A nanobody against a DUF7344 domain-containing protein from Haladaptatus halobius

A helical surface that mixes greasy side chains with histidine, glutamine and arginine sets a binder an awkward problem: it must cover the nonpolar patches without stranding the polar groups beside them. That is the task for this nanobody on the DUF7344 domain-containing protein of Haladaptatus halobius. All structures and effects on binding here are computed judgments of a modelled interface, and none is measured.

Target sequence: MTLCKHTTHDIPVDALMKVLTDPCRRTVLSYLRTKDTDIAILDELAGYVQNNVEAIRSHYQAQIVLVHQHLPALADHRLIEYDTRHQTIRYRESTVGEAFLKVTAQGE

Starting nanobody: QVQLQESGGGLVQAGGSLRLSCTTSGLNPFDYSLSWFRQAPGEEREFVGAILRSGGSTDYADSVKGRFTISRDNAKNTFYLQMNSLKTEDTAVYYCAALNLNRLGSPNPYRYWGQGTQVTVSS

The two are predicted to dock like this:
């Protein structure tokens, strides 16, 4: 069994689970995780979220909730890096986050 | 300098109505979207609704659709949330928010929050 060689991202599991109960946040991470690159721009994320999250009714609403709410929450828990100057989003792989996303993807 | 100030919060009985106001200054209404969010105790802020830049269309969260109405009076630089048929689960601090989608990626501030106003719905 290979132990994690390093990580400074020591995220409490309970906090992580609470953050990831939101389907919009799971959808964002699933998208970023499956790309050929780990970087996306806001506009492509908003389009994906609009098409894949039932509660999001428009591209405009998607941008509003991503910028005000979901991207900051994901960045605060170090699940992504959000560069607000360039409006780019980078996935940050974590052992707990990957396990959670695999379980929820199986249920879909 | 952009400033947002909410008012109109208070205590109201379930089934009642309340109108919140958000006075804005320093905003060009063609540059900013205006929205309401709310935060119940122990919960994260959640989207309530927004008025689109054009002022003709609004989006609402499913939990408030049909009960809440967003409007604005540009002459007064004021943005409203009319809340009808209030439920105890509507109890929260309500925040006015502004977002300049044309300035994303700019070094200038592109998003703002008001201070919040408490709404308490008693049964």

Numbering runs sequentially along each chain, without an antibody scheme. At the start, the binder's framework residues Phe37, Phe47 and Trp113 cover the target helix bearing Ile64, Val65 and His68, with the CDR loops alongside. Every substitution is in the binder, and each variant is compared with the working design, the best so far.

R111G removes a CDR3 arginine that hydrogen-bonds to the backbone of target Val67. It is predicted to render the binder less potent at binding the target. The variant has no reliably modelled placement, so its contacts cannot be read, though losing that bond is a plausible cause. The starting design stays.

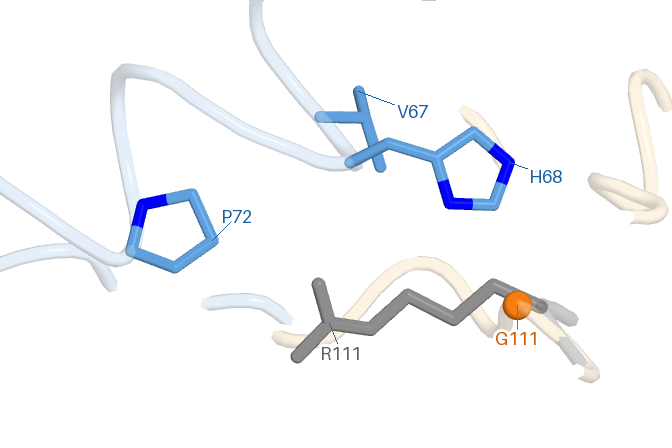
R111G laid onto the earlier pose near target Val67, His68 and Pro72, with the old side chain gray, the new one orange and target residues blue. In every panel, a dashed line is a polar contact in that particular model; the discussion ignores those that don't recur across predictions.

L52Y replaces a CDR2 leucine lying against target Tyr60. It makes predicted binding stronger, and this becomes the working design. The tyrosine keeps that contact, reaches Ile64, and hydrogen-bonds to Ser58 and the backbone of Gln61. A ring tipped with a hydroxyl probably suits this half-polar spot, where leucine offers only hydrocarbon.

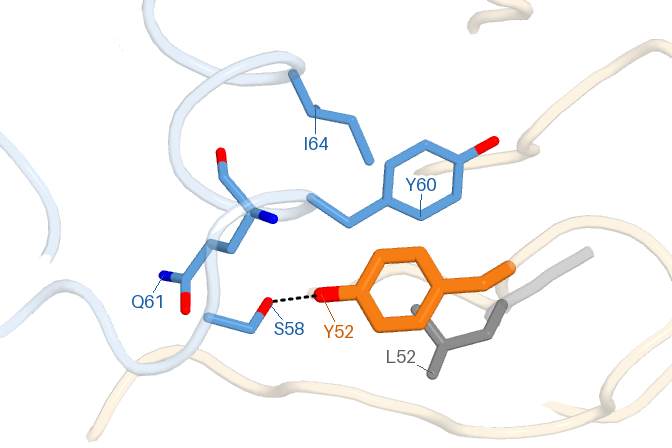
L52Y with target Ser58, Tyr60, Gln61 and Ile64.

S33D changes a CDR1 serine that rests on target Tyr60 and hydrogen-bonds to it. The variant's modelled grip is tighter than before, and Asp33 is carried forward. Yet the aspartate only grazes Tyr60 and Ile64, so the contacts do not explain the gain.

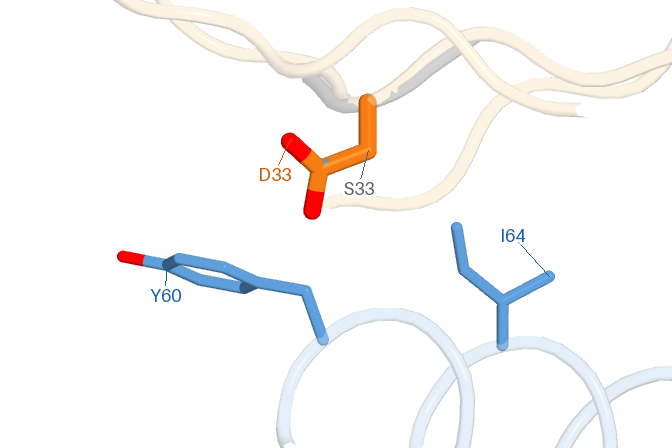
S33D beside target Tyr60 and Ile64.

D33M exchanges that lightly touching aspartate for a longer, nonpolar side chain. It is predicted to render the binder far less potent, and Asp33 stays. No dependable docking emerges; perhaps the space beside target Tyr60 and Ile64 admits only a short, polar residue.

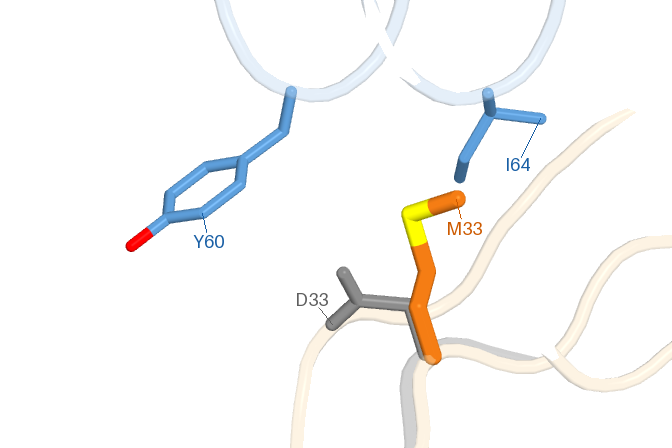
D33M laid onto the earlier pose, near target Tyr60 and Ile64.

P109R/R111G alters CDR3 at a proline with no lasting target contact and at the arginine bonded to target Val67's backbone and resting on His68. The pair makes computed binding stronger, and both substitutions join the working design. Arg109 only brushes target Thr84, and Gly111 His68. Between them, however, binder Tyr110 gains a backbone hydrogen bond to His68 and settles against Pro72 and Tyr82. Trading away a proline and introducing a glycine may free the loop to seat this ring. R111G alone hurt in the starting design and P109R is untested alone, so neither can claim the credit.

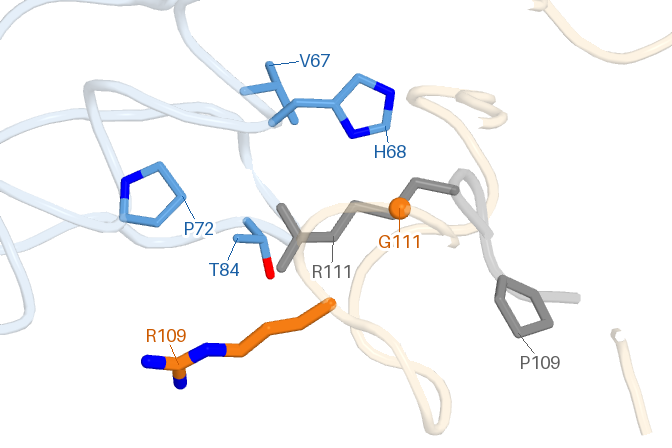
P109R/R111G with target Val67, His68, Pro72 and Thr84.

A98Q enlarges a CDR3 alanine at the fringe of target His68. The variant's predicted grip is far looser than before, and it is dropped. Glutamine makes no more of His68, while binder Leu99 loses that histidine and Phe37 loses target Val65. The extra bulk seems to disturb its neighbours.

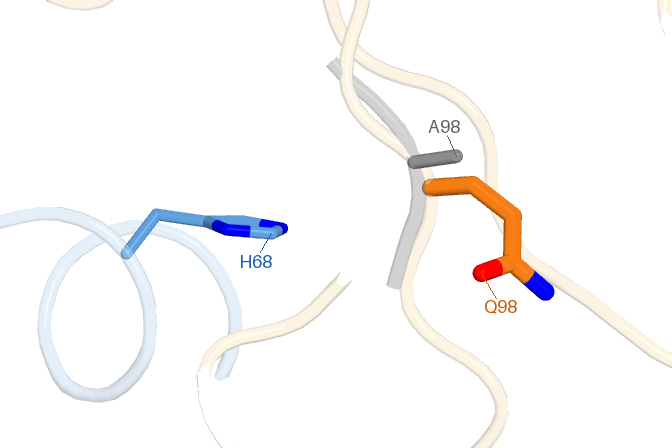
A98Q beside target His68.

L99I/G111S changes the CDR3 leucine that spans target Ile64, Val67 and His68, along with the glycine skirting His68. The pair is expected to render the binder far less potent and is not kept. The binder shifts, Ile99 retains only Ile64, and Ser111 adds nothing. Branching near the backbone may spoil the fit at 99, although the serine could share the blame.

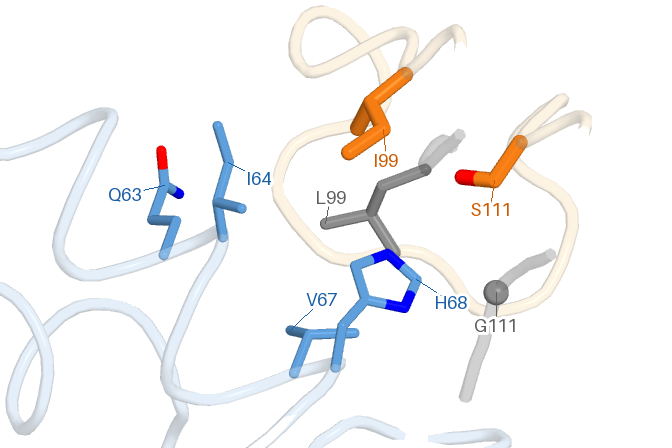
L99I/G111S with target Gln63, Ile64, Val67 and His68.

S35H puts a ring in place of a CDR1 serine that lightly touches target Ile64 and His68. It makes modelled binding far weaker, so Ser35 remains. The histidine meets Ile64, but the binder moves and its Phe37 leaves both Ile64 and Val65. A new salt bridge from binder Glu43 to target Lys18 does not make up for this. The ring probably wedges the surfaces out of register.

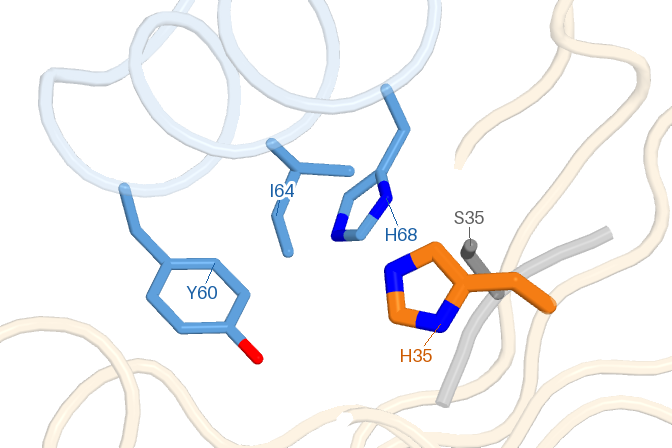
S35H with target Tyr60, Ile64 and His68.

L104D places a charge where a CDR3 leucine leans on target Thr84. The variant's computed grip is looser than before, and the leucine is retained. Aspartate finds no steady partner, and binder Tyr110 loses target Tyr82. A short carboxylate presumably prefers water to the surface that leucine covered.

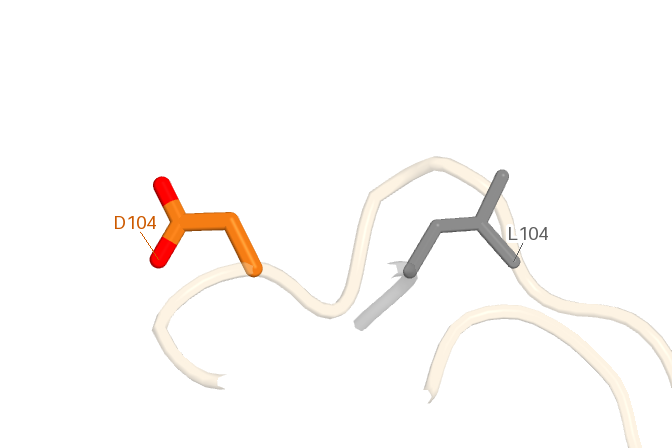
L104D, with the old binder laid onto the new pose and no target residue near enough to draw.

Y110K replaces the tyrosine that sits against target Pro72, Tyr82 and Thr84 and bonds through its backbone to His68. It is predicted to render the binder less potent and is set aside. Lysine holds none of these contacts, even the backbone bond, which suggests that the ring's packing keeps this stretch of loop in place.

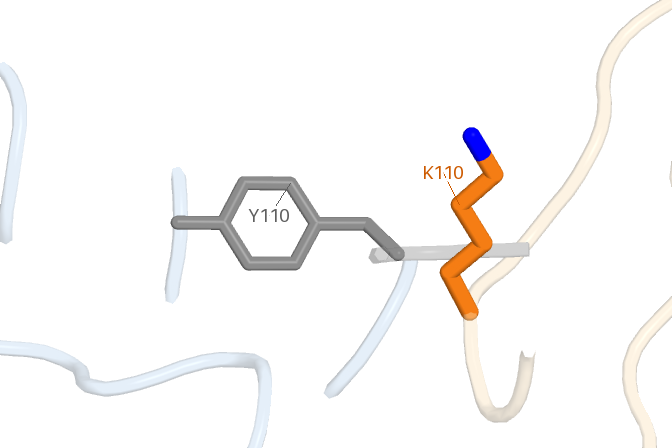
Y110K, with the old binder laid onto the new pose and no target residue within drawing range.

L99F/L104T changes the leucine on target Ile64, Val67 and His68 and the one on Thr84. Together they make predicted binding far weaker, and both leucines stay. The model cannot place this variant with confidence. Phenylalanine may be too large for the helix surface, but its effect cannot be separated from the threonine's.

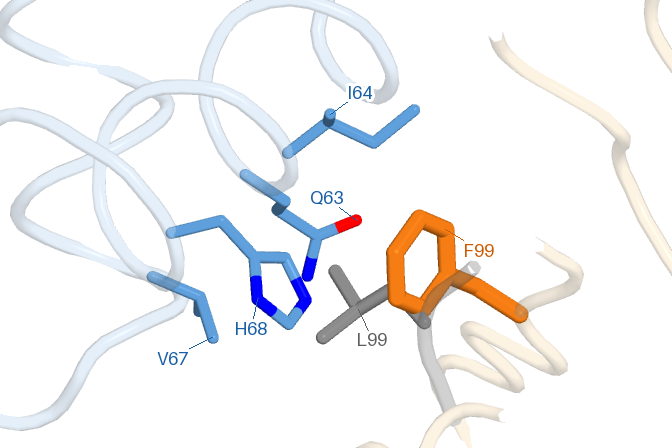
The L99F substitution with target Gln63, Ile64, Val67 and His68.

A98I puts a branched hydrocarbon at the alanine bordering target His68. The variant's modelled grip is far looser than before, and Ala98 is kept. Ile98 gains a backbone hydrogen bond to His68, but binder Phe37 loses target Val65 and Tyr110 loses Tyr82. With glutamine and isoleucine both costly, size looks more important here than polarity.

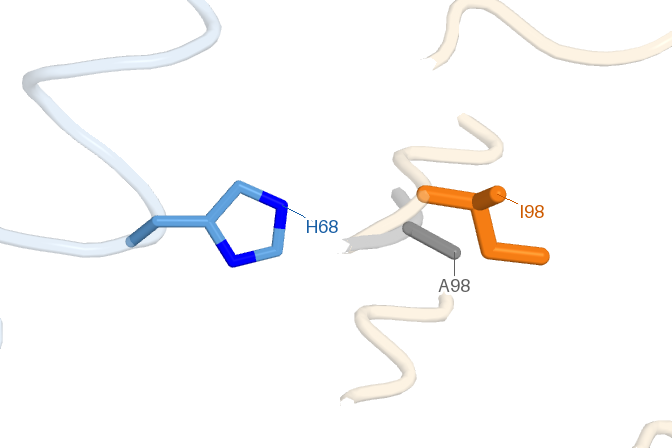
A98I beside target His68.

G105I adds a side chain to a CDR3 glycine that has no persistent target contact in the working design. It is predicted to render the binder neither more nor less potent, so the glycine stays. Isoleucine finds no lasting contact either, and probably faces solvent.

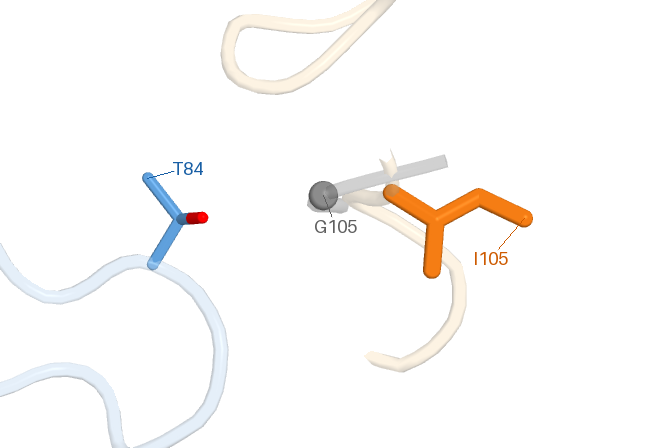
G105I near target Thr84.

L99Q puts an amide of similar size in place of the leucine on target Ile64, Val67 and His68. It makes computed binding far weaker and is discarded. Glutamine hydrogen-bonds to His68 but gives up the packing on Ile64 and Val67. This variant isolates position 99, and it suggests that a polar bond is poor payment for uncovering those nonpolar side chains.

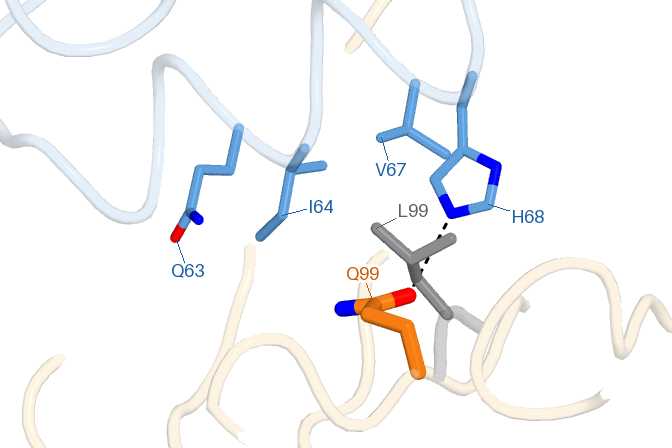
L99Q with target Gln63, Ile64, Val67 and His68.

Y112S trims a CDR3 tyrosine that only skims target His68. The variant's predicted grip is looser than before, and Tyr112 remains. Serine has no steady contact, while binder Leu99 loses His68 and Phe37 trades target Val65 for Gln69. The ring may matter mainly as a brace for the loop.

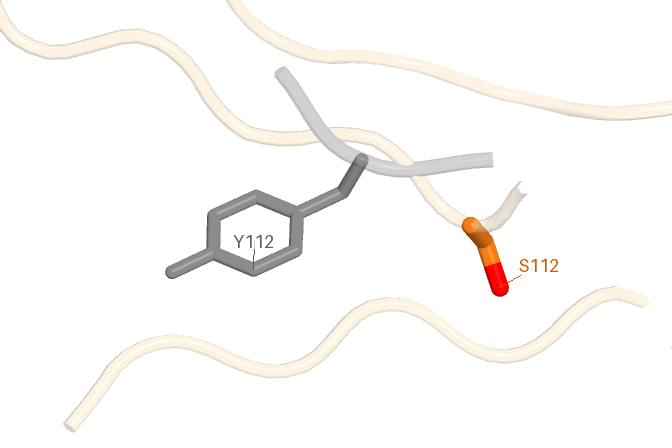
Y112S, with no target residue close enough to draw.

D33F installs an aromatic ring at the CDR1 aspartate, which now just grazes target Ile64. It is expected to render the binder far less potent, so the working design is unchanged. As with methionine, no trustworthy arrangement emerges, consistent with a position that dislikes large nonpolar groups.

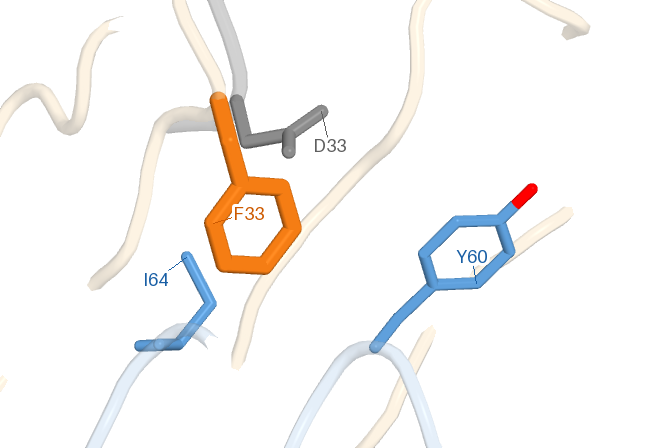
D33F laid onto the earlier pose, near target Tyr60 and Ile64.

Y52L/G111R restores two starting residues, replacing the tyrosine on target Tyr60 and the Gln61 backbone, and the glycine near His68. The pair makes modelled binding far weaker and is not adopted. Leu52 keeps Tyr60 without the hydrogen bond. Arg111 lies against His68, but binder Tyr110 loses Pro72 and its backbone bond to His68. Both reversions plausibly contribute, since each accompanies the loss of contacts gained earlier.

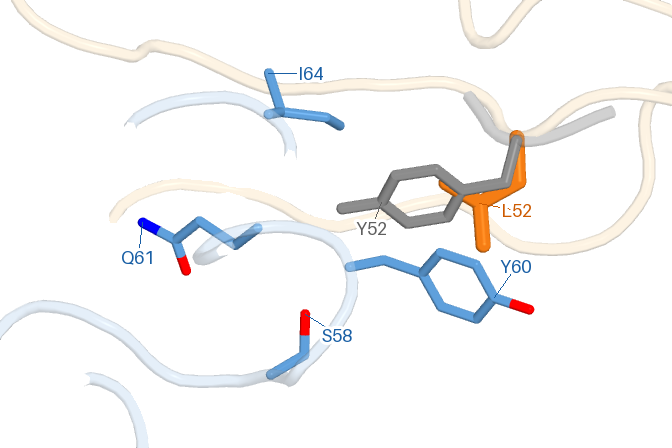
The Y52L substitution with target Ser58, Tyr60, Gln61 and Ile64.

Y52L/L104F removes the same tyrosine and enlarges the leucine on target Thr84. The variant's computed grip is far looser than before, and neither change is kept. Phe104 reaches target Arg85 and Gln87, but the bond to Gln61 is gone, binder Leu99 leaves Ile64, and Tyr110 leaves Tyr82. Losing Tyr52 probably accounts for some of this; the phenylalanine's own effect is unresolved.

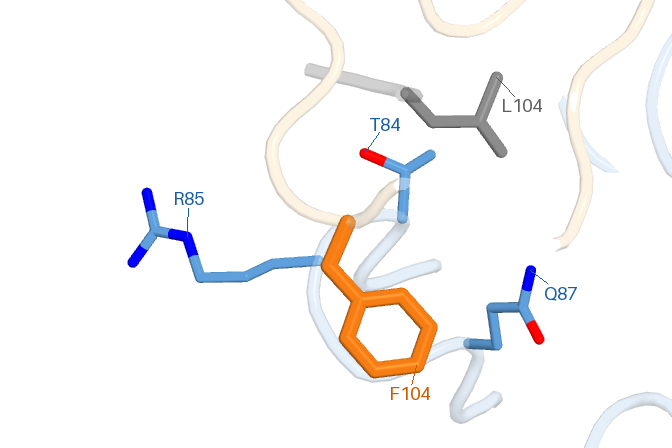
The L104F substitution with target Thr84, Arg85 and Gln87, the old binder laid onto the new pose.

G111L/Y112S changes the adjacent glycine and tyrosine, both in marginal contact with target His68. The pair is predicted to render the binder less potent and is dropped. Leu111 presses against His68 and Ser112 only brushes it, while binder Ala97 loses His68 and Phe37 loses Val65. Y112S alone already hurts, so all that can be said of the leucine is that it does not rescue it.

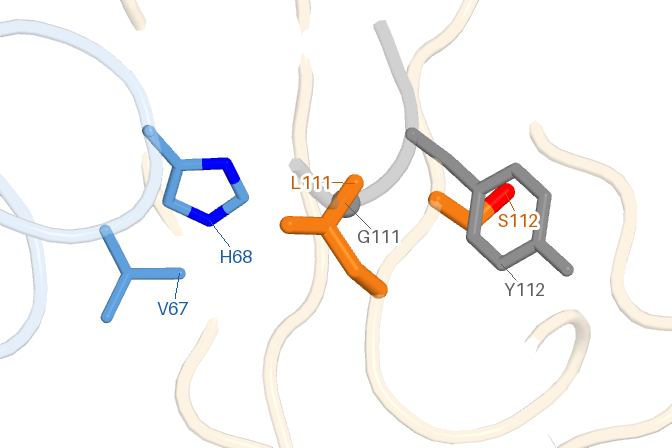
G111L/Y112S with target Val67 and His68.

The best design overall is S33D/L52Y/P109R/R111G, with a confidently modelled interface and predicted binding far stronger than at the start.

Final nanobody: QVQLQESGGGLVQAGGSLRLSCTTSGLNPFDYDLSWFRQAPGEEREFVGAIYRSGGSTDYADSVKGRFTISRDNAKNTFYLQMNSLKTEDTAVYYCAALNLNRLGSPNRYGYWGQGTQVTVSS

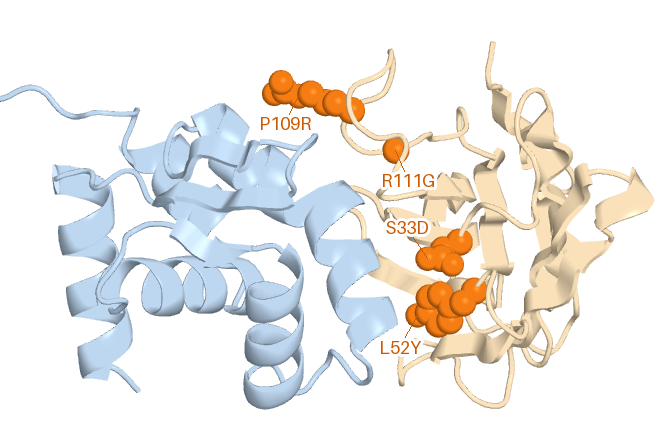
The final complex, with the target pale blue, the binder pale orange and side chains that differ from the start as orange spheres.

The predictions favor a binder that lies snugly along the target helix from Tyr60 to His68. Binder Phe37, Phe47 and Trp113 provide aromatic cover, and position 99 is best as leucine, spanning target Ile64, Val67 and His68. Tyrosine suits both flanks: at 52 it meets target Tyr60 and bonds to the Gln61 backbone, and at 110 it lies against Pro72, Tyr82 and Thr84, apparently helped by the Arg109 and Gly111 pair. Salt bridges from binder Glu44 to target Arg25 and from Asp62 to Arg57 line the rim, though no variant tests them.

The models also favor a short polar residue at binder position 33, preferably aspartate, small residues at 35 and 98, leucine over aspartate at 104, and tyrosine over serine at 112, while 105 accepts glycine or isoleucine. They argue against adding bulk at 33, 35 or 98, putting a polar group at 99, or removing the ring at 110. On this surface, a new contact is seldom predicted to repay a disturbance of the packing already in place.